# Reading a nanobody interface one mutation at a time

The target is gamma-L-glutamyl-butirosin B gamma-glutamyl cyclotransferase from Bacillota.

Target sequence: MNKKINVFVYGSLREGFFNYDKYLKGKVISIKPSKIHNMVIYHMPYKGYPALLKGTGTVYGEIMEINPEIYDETMKAMDEMEGFISENNPQNEYEKKLLKVEHLDDKKTEQCYVYFYNKHIDPNFSNKAVLISHGDWVNHMCESEKTSKI

Starting nanobody, numbered sequentially along its chain: QVQLVESGGGLVQPGGSLRLSCAASGFTFSGYGMNWVRQPPGKGLEWVSGISKGSRSITYADSVEGRFTIIRDNDKKMVYLQMTSLKTEDTAVYYCAREIGRGGRDWRDVLSVEGQGTQVTVSS

Backbone model:
């Protein structure tokens, strides 16, 4: 089985962010604006990055098609950054799940890897995490930049 | 208490080499990406290089690529910047920085500069 499964990114790996430049720039052959249903996204100010969880909302992001020639090493670097150790490892910070993602342009769906937060190992989550009600990390970070600048 | 202590700066002629060190304490060093930033005389901070927590991703600013090498040792809680072929434009105070807000757009939102830095002066 040699299919290369795309990755849906919703936070720090989105185009225009520091981690996109670090992990994906020059390594993807296409970027497709997309959304995932029945999910919610939180800002974790105490960590400085988002958490994706199941919920009743819609979360926006991009599907990244990684160059097949460097796919495995690119995925290993992202897994490391996300704290994904291995399938079903109770110490994973994020779980790498295969989930259905919808394209914004043509509404077609595809299965993508998605990094899903493991809130059960985070004692600060329930008290400190902040829901992003509109489901868009890009817009959230623009709002935060305006209010914290100066 | 998070501490980052830079060392290894000095006065060097153009074409010379230096190795900067950054000693980290007060946090789980192996859990964070680490970076070097610098402040040239009379200018703001500029990003130089970054290395992921497991060294699987290493990046450089265009101005230093091919001349500088970033290395980390998680056992010793150290990050290094090996600098070669130094130019007068490399004159700056150099700081190591911890990645704290990896959801940010710009390195200024992602990195925390926490030490006093180390002065590098490149002049004839």
């Amino acid at each position: 089985m040699n299919k290369k499964i795309n990755v849906f990114v919703y936070g720090s790996l989105r185009e225009g962010f520091f981690n996109y430049d670090k992990y994906l720039k020059g390594k993807v052959i296409s970027i497709k604006p997309s959304k995932i249903h029945n999910m919610v996204i939180y800002h974790m100010p105490y960590k400085g990055y988002p958490a994706l969880l199941k919920g009743t909302g819609t979360v926006y992001g991009e599907i990244m098609e990684i160059n097949p020639e460097i796919y495995d090493e690119t995925m290993k670097a992202m897994d490391e950054m996300e704290g994904f150790i291995s399938e079903n490892n109770p110490q994973n910070e994020y779980e790498k799940k295969l989930l259905k993602v919808e394209h914004l342009d043509d509404k077609k769906t595809e299965q993508c890897y998605v990094y899903f937060y493991n809130k059960h190992i985070d004692p600060n989550f329930s008290n400190k995490a902040v829901l992003i009600s509109h489901g868009d990390w890009v817009n959230h970070m623009c709002e935060s930049e305006k209010t914290s600048k100066i | 208490q998070v501490q980052l202590v830079e060392s290894g700066g000095g006065l060097v002629q153009p074409g010379g080499s230096l190795r900067l060190s950054c000693a980290a304490s007060g946090f789980t060093f192996s859990g964070y990406g680490m970076n070097w930033v610098r402040q040239p005389p009379g200018k703001g901070l500029e990003w130089v290089s970054g290395i992921s927590k497991g060294s699987r991703s290493i990046t450089y600013a265009d101005s230093v690529e091919g001349r500088f090498t970033i290395i980390r040792d998680n056992d010793k809680k150290m990050v290094y910047l090996q600098m070669t072929s130094l130019k007068t434009e490399d004159t700056a105070v150099y700081y190591c920085a911890r990645e704290i807000g990896r959801g940010g757009r710009d390195w200024r939102d992602v990195l925390s500069v926490e030490g006093q830095g180390t002065q590098v002066t490149v002049s004839s």

Every complex described here is a computed model, and every binding outcome is a prediction drawn from such models rather than a measurement.

## 1. Arg56→Gly

What happens when the binder's Arg56 loses its side chain in Arg56→Gly? The mutation is predicted to be strongly deleterious. Arg56 lies against the target helix bearing Lys76, Ala77 and Glu80, and forms a salt bridge with Glu80. With glycine there, the model cannot place the binder reliably. A plausible reason is that glycine leaves this helical surface uncovered and makes the binder's loop more flexible. The starting design remains the parent sequence, the best so far and the one on which the next variant is built.

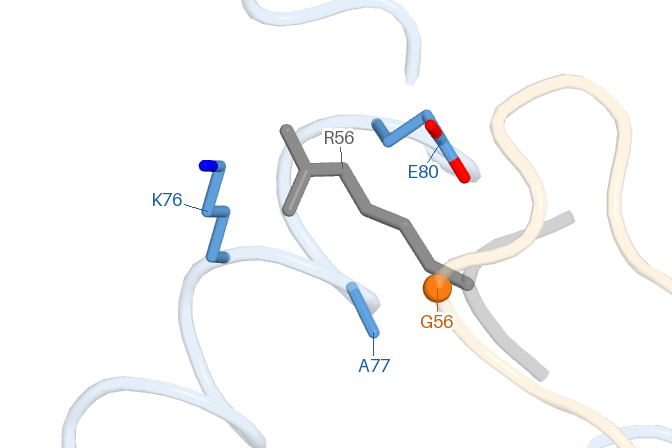
Arg56→Gly, with the old side chain in gray, the new residue in orange, and target Lys76, Ala77 and Glu80 in blue. These views use one predicted model apiece and draw its polar contacts as dashes; the description keeps to bonds found in a majority of the models.

## 2. Arg105→Ile

How does the binder fare with Arg105→Ile? The prediction is a large deleterious effect. Arg105 rests on target Phe17, while its backbone hydrogen-bonds to the backbone of target Phe18. The variant yields no dependable binding pose. Isoleucine might seem a natural partner for an aromatic ring, but it branches close to the main chain and may disturb that backbone pairing.

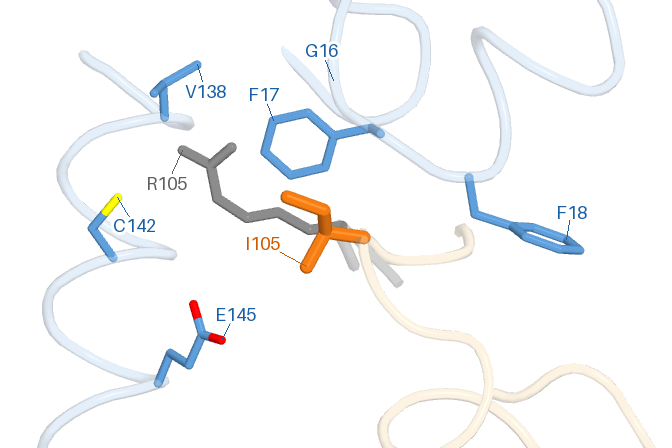
Arg105→Ile laid onto the parent sequence's pose, near target Gly16, Phe17, Phe18, Val138, Cys142 and Glu145.

## 3. Gly103→Met

What does a long, flexible side chain do in the binder mutation Gly103→Met? It is predicted to be highly deleterious. Gly103 works through its main chain, hydrogen-bonding to target Trp137 and to the backbone of target Gly48, a strand residue. The methionine variant has no trustworthy modeled arrangement. Such a close backbone approach probably leaves little room for a side chain.

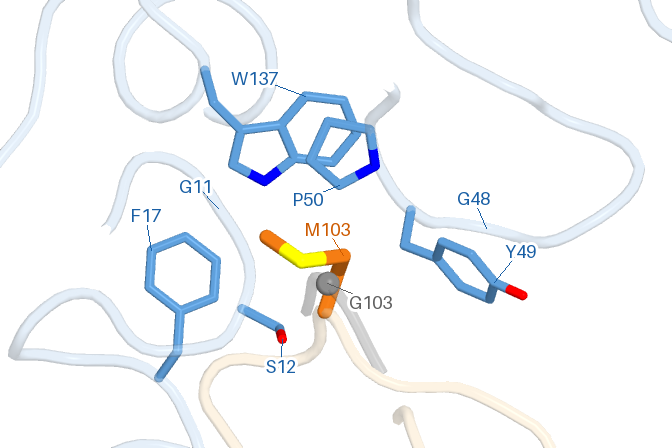
Gly103→Met among target residues including Ser12, Phe17, Gly48, Tyr49 and Trp137.

## 4. Asn35→Ile

What follows from Asn35→Ile, which trades a polar binder residue for a hydrophobic one of similar size? A strongly deleterious result is predicted. Asn35 only grazes target Phe18, yet its replacement leaves the binder's placement uncertain. That faint contact does not explain the result. Asparagine may instead help support the nanobody's own binding loops.

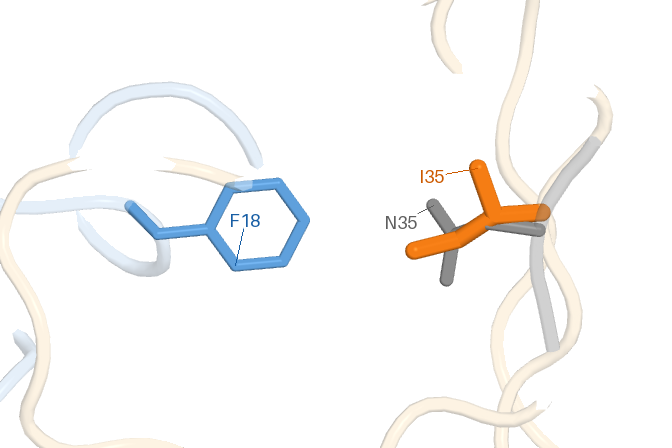
Asn35→Ile beside target Phe18.

## 5. Arg56→Leu

How does leucine compare with arginine in the binder mutation Arg56→Leu? The exchange is predicted to be beneficial. Leu56 covers target Lys76, Ala77 and Glu80, just as arginine does. The salt bridge to Glu80 disappears, as does a hydrogen bond elsewhere between binder Arg102 and target Tyr49.

Read alongside the glycine variant, this suggests that position 56 needs packing more than charge. Lysine and glutamate have hydrocarbon stems, which together with alanine can offer leucine a nonpolar surface. This variant becomes the parent sequence.

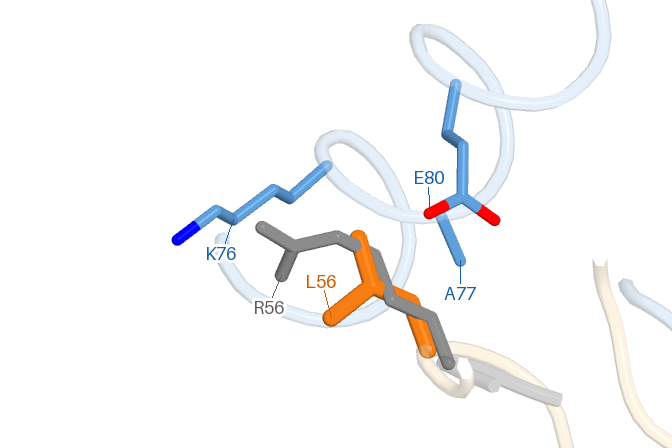
Arg56→Leu against target Lys76, Ala77 and Glu80.

## 6. Glu99→Tyr

What if the binder exchanges an acid for an aromatic ring through Glu99→Tyr? Relative to the new parent sequence, this is predicted to be severely deleterious. Glu99 forms a salt bridge with Lys22 on a target helix, and the variant gives no credible complex. Tyrosine is both neutral and bulkier, so lost charge pairing, crowding or both could be responsible.

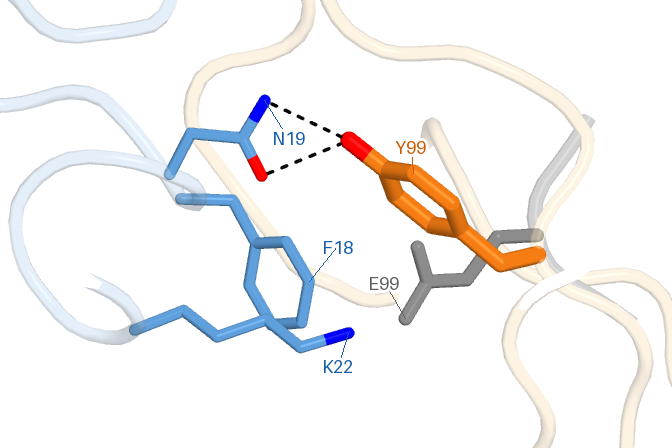
Glu99→Tyr with target Phe18, Asn19 and Lys22.

## 7. Gly33→Asp

What comes of adding a negative charge to the binder with Gly33→Asp? The modeled effect is strongly deleterious. Gly33 makes only marginal contact with target Lys22, whereas Asp33 forms a salt bridge with it and a hydrogen bond to target Tyr23. Binder Arg102 also regains its hydrogen bond to target Tyr49.

However, binder Lys53 loses its hydrogen bond to the backbone of target Glu80, and binder Ser57 no longer lies against target Lys22. These shifts, along with the cost of stripping water from a carboxylate, may outweigh the gains. New polar contacts do not guarantee a better prediction.

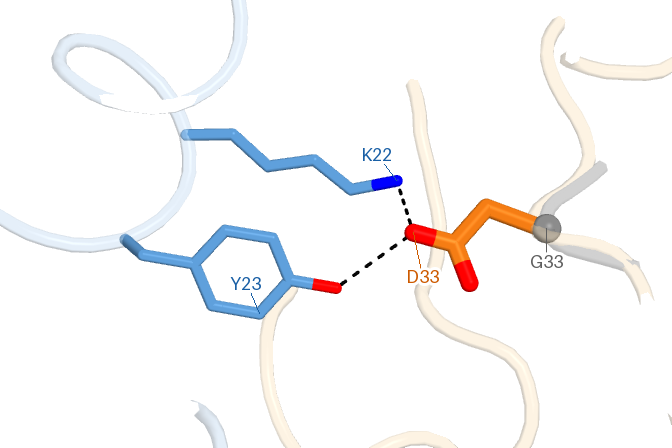
Gly33→Asp next to target Lys22 and Tyr23.

## 8. Gly103→Gln

How does a polar side chain behave at binder position 103, in Gly103→Gln? Like methionine, it is predicted to be highly deleterious. The parent sequence's glycine makes backbone hydrogen bonds to target Gly48 and Trp137, while the variant cannot be positioned with confidence. Since polar and nonpolar replacements fare alike, the likely issue is their size or a backbone shape that glycine adopts most easily.

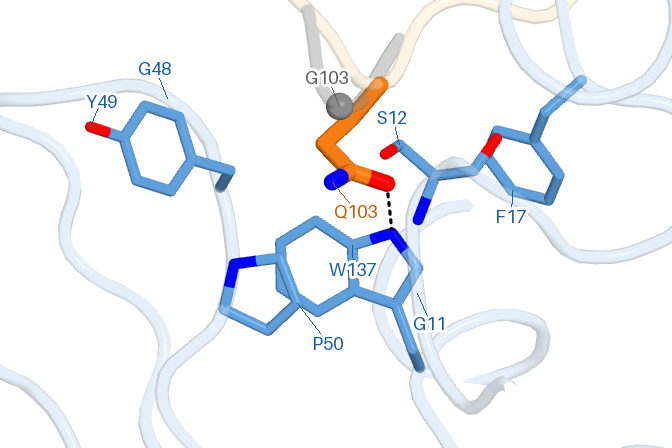
Gly103→Gln surrounded by target residues including Ser12, Phe17, Gly48, Tyr49 and Trp137.

## 9. Ser57→Arg

What is the effect of a longer reach and a positive charge in the binder mutation Ser57→Arg? It is deleterious in the prediction. Ser57 nestles against target Lys22 and Tyr23 and hydrogen-bonds to the Lys22 backbone. Arginine keeps the packing and extends it to target Lys27 and Ala77, but gives up the hydrogen bond and brings its charge near the equally positive Lys27. The wider contact apparently does not repay those costs.

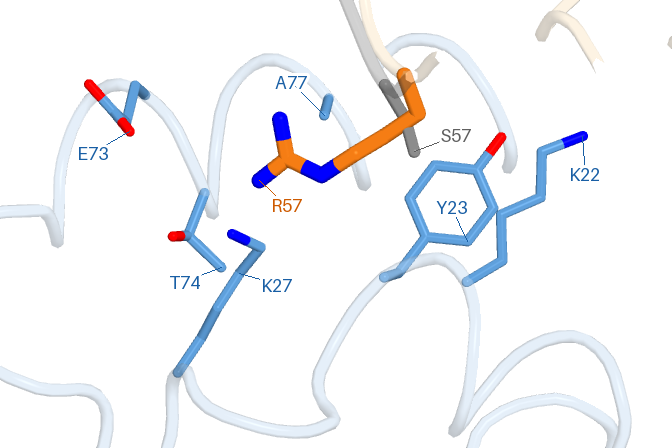
Ser57→Arg with target Lys22, Tyr23, Lys27, Glu73, Thr74 and Ala77.

## 10. Gly101→Asn

How does the binder respond to a small amide side chain in Gly101→Asn? This mutation is predicted to be beneficial. Gly101 brushes target Lys47 and Gly48, and Asn101 only brushes Gly48, so the contacts offer no explanation. One possibility is that asparagine restricts the loop's motion in a useful way. Asn101 joins Leu56 in the parent sequence.

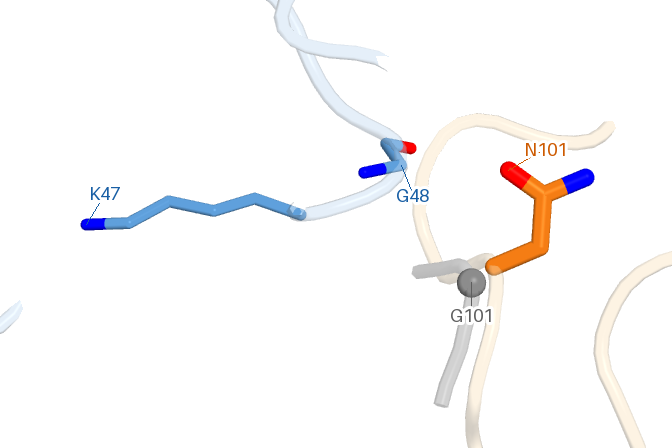
Gly101→Asn near target Lys47 and Gly48.

## 11. Ile51→Trp

What happens when one hydrophobic binder residue gives way to a larger one in Ile51→Trp? The predicted outcome is deleterious by a wide margin. Ile51 hardly reaches target Lys22, and the variant has no convincing pose. With so little direct contact at stake, the cause may lie within the nanobody, where tryptophan could displace the neighboring loop that carries Ser52 through Ser57.

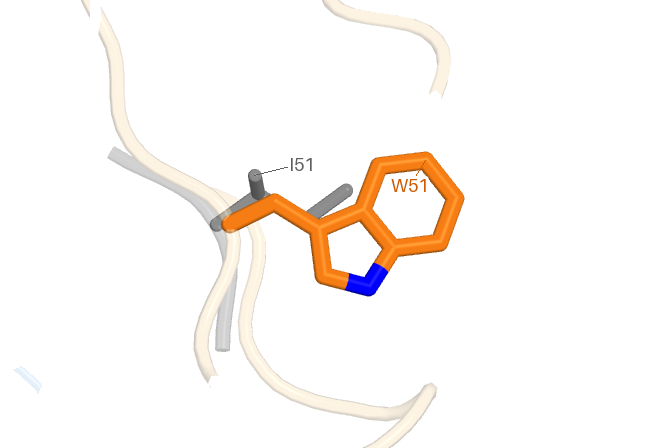
Ile51→Trp, with no target residue close enough to be drawn.

## 12. Leu56→Ile

What difference does moving a methyl branch make, as in the binder mutation Leu56→Ile? The swap is predicted to be deleterious. Both isomers sit against target Lys76, Ala77 and Glu80, but with isoleucine the adjacent binder Ser57 stops packing against target Lys22. Branching nearer the backbone may nudge the loop, which suggests that shape matters here as well as hydrophobicity. Leu56 stays.

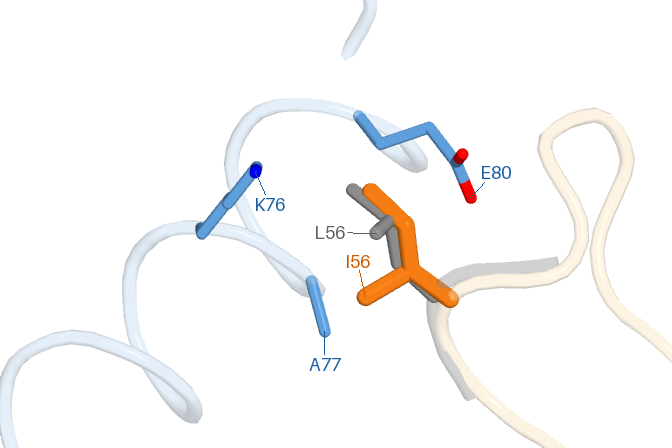
Leu56→Ile alongside target Lys76, Ala77 and Glu80.

## 13. Ser52→Ile

And what of Ser52→Ile, which replaces a binder hydroxyl with a branched hydrocarbon? It is predicted to be strongly deleterious. Ser52 hydrogen-bonds to target Glu80, and the variant's binding geometry is unresolved. Isoleucine's side chain cannot donate that bond, and its bulk may also hold the loop away from the target helix.

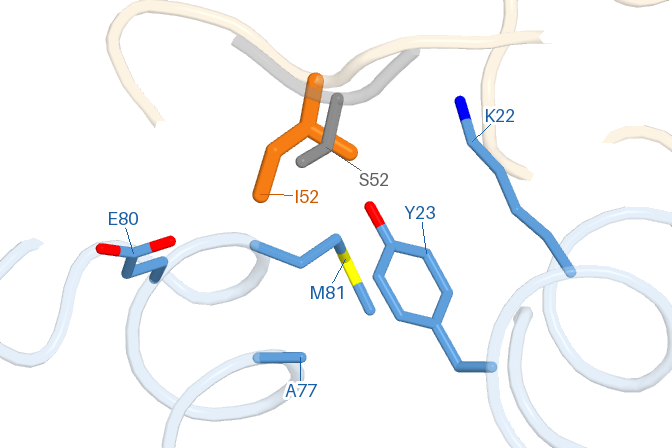
Ser52→Ile amid target Lys22, Tyr23, Ala77, Glu80 and Met81.

## 14. Arg102→Phe

How does an aromatic ring serve the binder in Arg102→Phe? The model points to a large deleterious effect. Arg102 lies against target Tyr49 and Met81, hydrogen-bonds to the Met81 backbone, and uses its own backbone to bond with target Asn19. Phenylalanine preserves the packing and the Asn19 bond, and adds packing against Asn19.

It loses the bond to Met81, however, and neighboring binder Gly103 loses its bond to target Trp137. Arginine's polar tip may anchor the loop in a way that a nonpolar ring cannot.

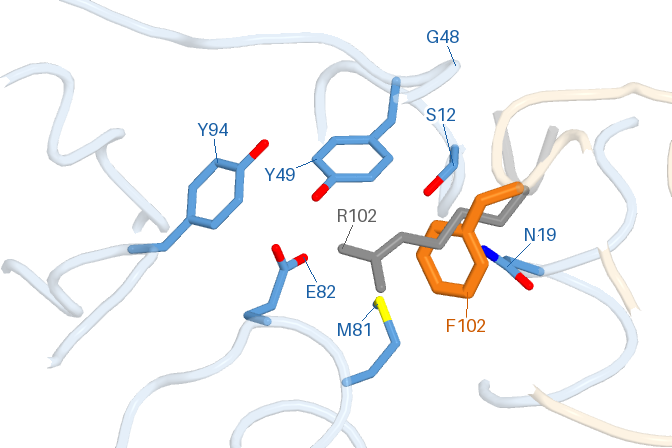
Arg102→Phe with target residues including Asn19, Tyr49, Met81, Glu82 and Tyr94.

## 15. Ser57→Gly

What results from trimming binder position 57 with Ser57→Gly? A deleterious effect is predicted. Glycine retains only a glancing touch on target Lys22 and Tyr23, and serine's hydrogen bond to the Lys22 backbone is gone. A salt bridge appears between binder Arg102 and target Glu93, but the variant still trails the parent sequence. Both the larger and the smaller replacement forfeit serine's hydrogen bond, making it a likely reason that serine is preferred.

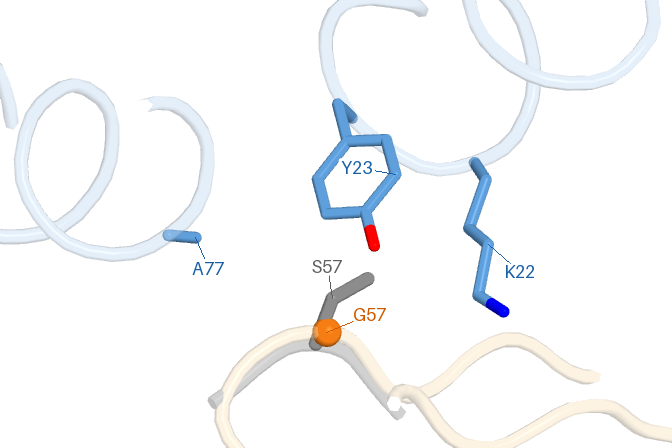
Ser57→Gly near target Lys22, Tyr23 and Ala77.

## 16. Gly104→Ala

What does a single added methyl group do in the binder mutation Gly104→Ala? It is predicted to be strongly beneficial. Glycine and alanine make the same main-chain hydrogen bond with the backbone of target Phe18, so the contacts do not account for the gain. Alanine may favor the loop shape needed for that pairing while remaining small enough to fit. Ala104 is carried forward.

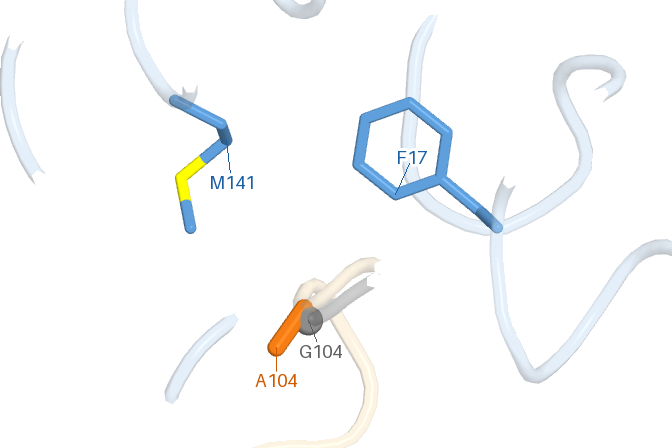
Gly104→Ala beside target Phe17 and Met141.

## The resulting design

The best design of the series combines Arg56→Leu, Gly101→Asn and Gly104→Ala. Together they are predicted to be strongly beneficial relative to the start, and the interface is modeled with confidence.

Final nanobody sequence: QVQLVESGGGLVQPGGSLRLSCAASGFTFSGYGMNWVRQPPGKGLEWVSGISKGSLSITYADSVEGRFTIIRDNDKKMVYLQMTSLKTEDTAVYYCAREINRGARDWRDVLSVEGQGTQVTVSS

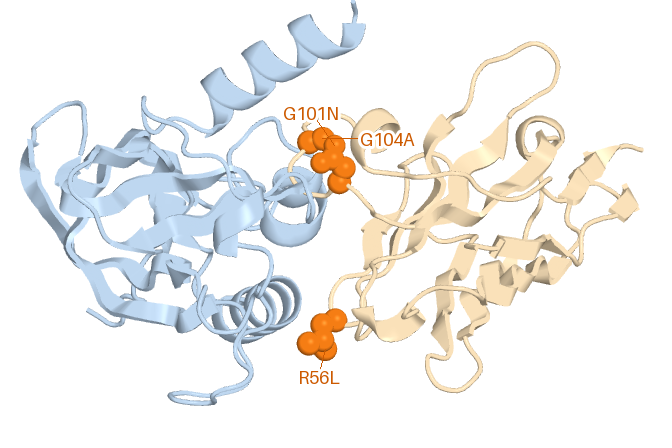
The whole final complex, with the target in pale blue, the binder in pale orange and the side chains that differ from the start as orange spheres.

## What this target wants from a binder

Along the target helix carrying Lys76, Ala77 and Glu80, the predictions favor nonpolar packing from binder position 56, with leucine ahead of arginine, isoleucine and glycine. Nearby they favor small hydrogen-bond donors. Binder Ser52 and the Gly54 backbone engage target Glu80, while binder Ser57 engages the backbone of target Lys22. That lysine's charge is met by an acidic side chain, binder Glu99.

In the binder's long loop, the models favor arginine at 102, which both packs against target Tyr49 and Met81 and bonds to the Met81 backbone. They favor glycine at 103 for its close approach to target Gly48 and Trp137, but asparagine at 101 and alanine at 104, so each glycine deserves separate consideration. Binder Ala104 and Arg105 pair with the backbone of target Phe18, and Arg105 also covers target Phe17. Binder Trp107 and Val110 add hydrophobic contact with Phe18, although no variant tests them.

The predictions disfavor long side chains at binder position 103, isoleucine at 52 or 105, tyrosine at 99 and phenylalanine at 102. They also argue for caution where the binder scarcely meets the target, since aspartate at 33, isoleucine at 35 and tryptophan at 51 all carry large predicted penalties. Overall, they favor modest changes that preserve the backbone hydrogen bonds and keep the target's helical surface covered.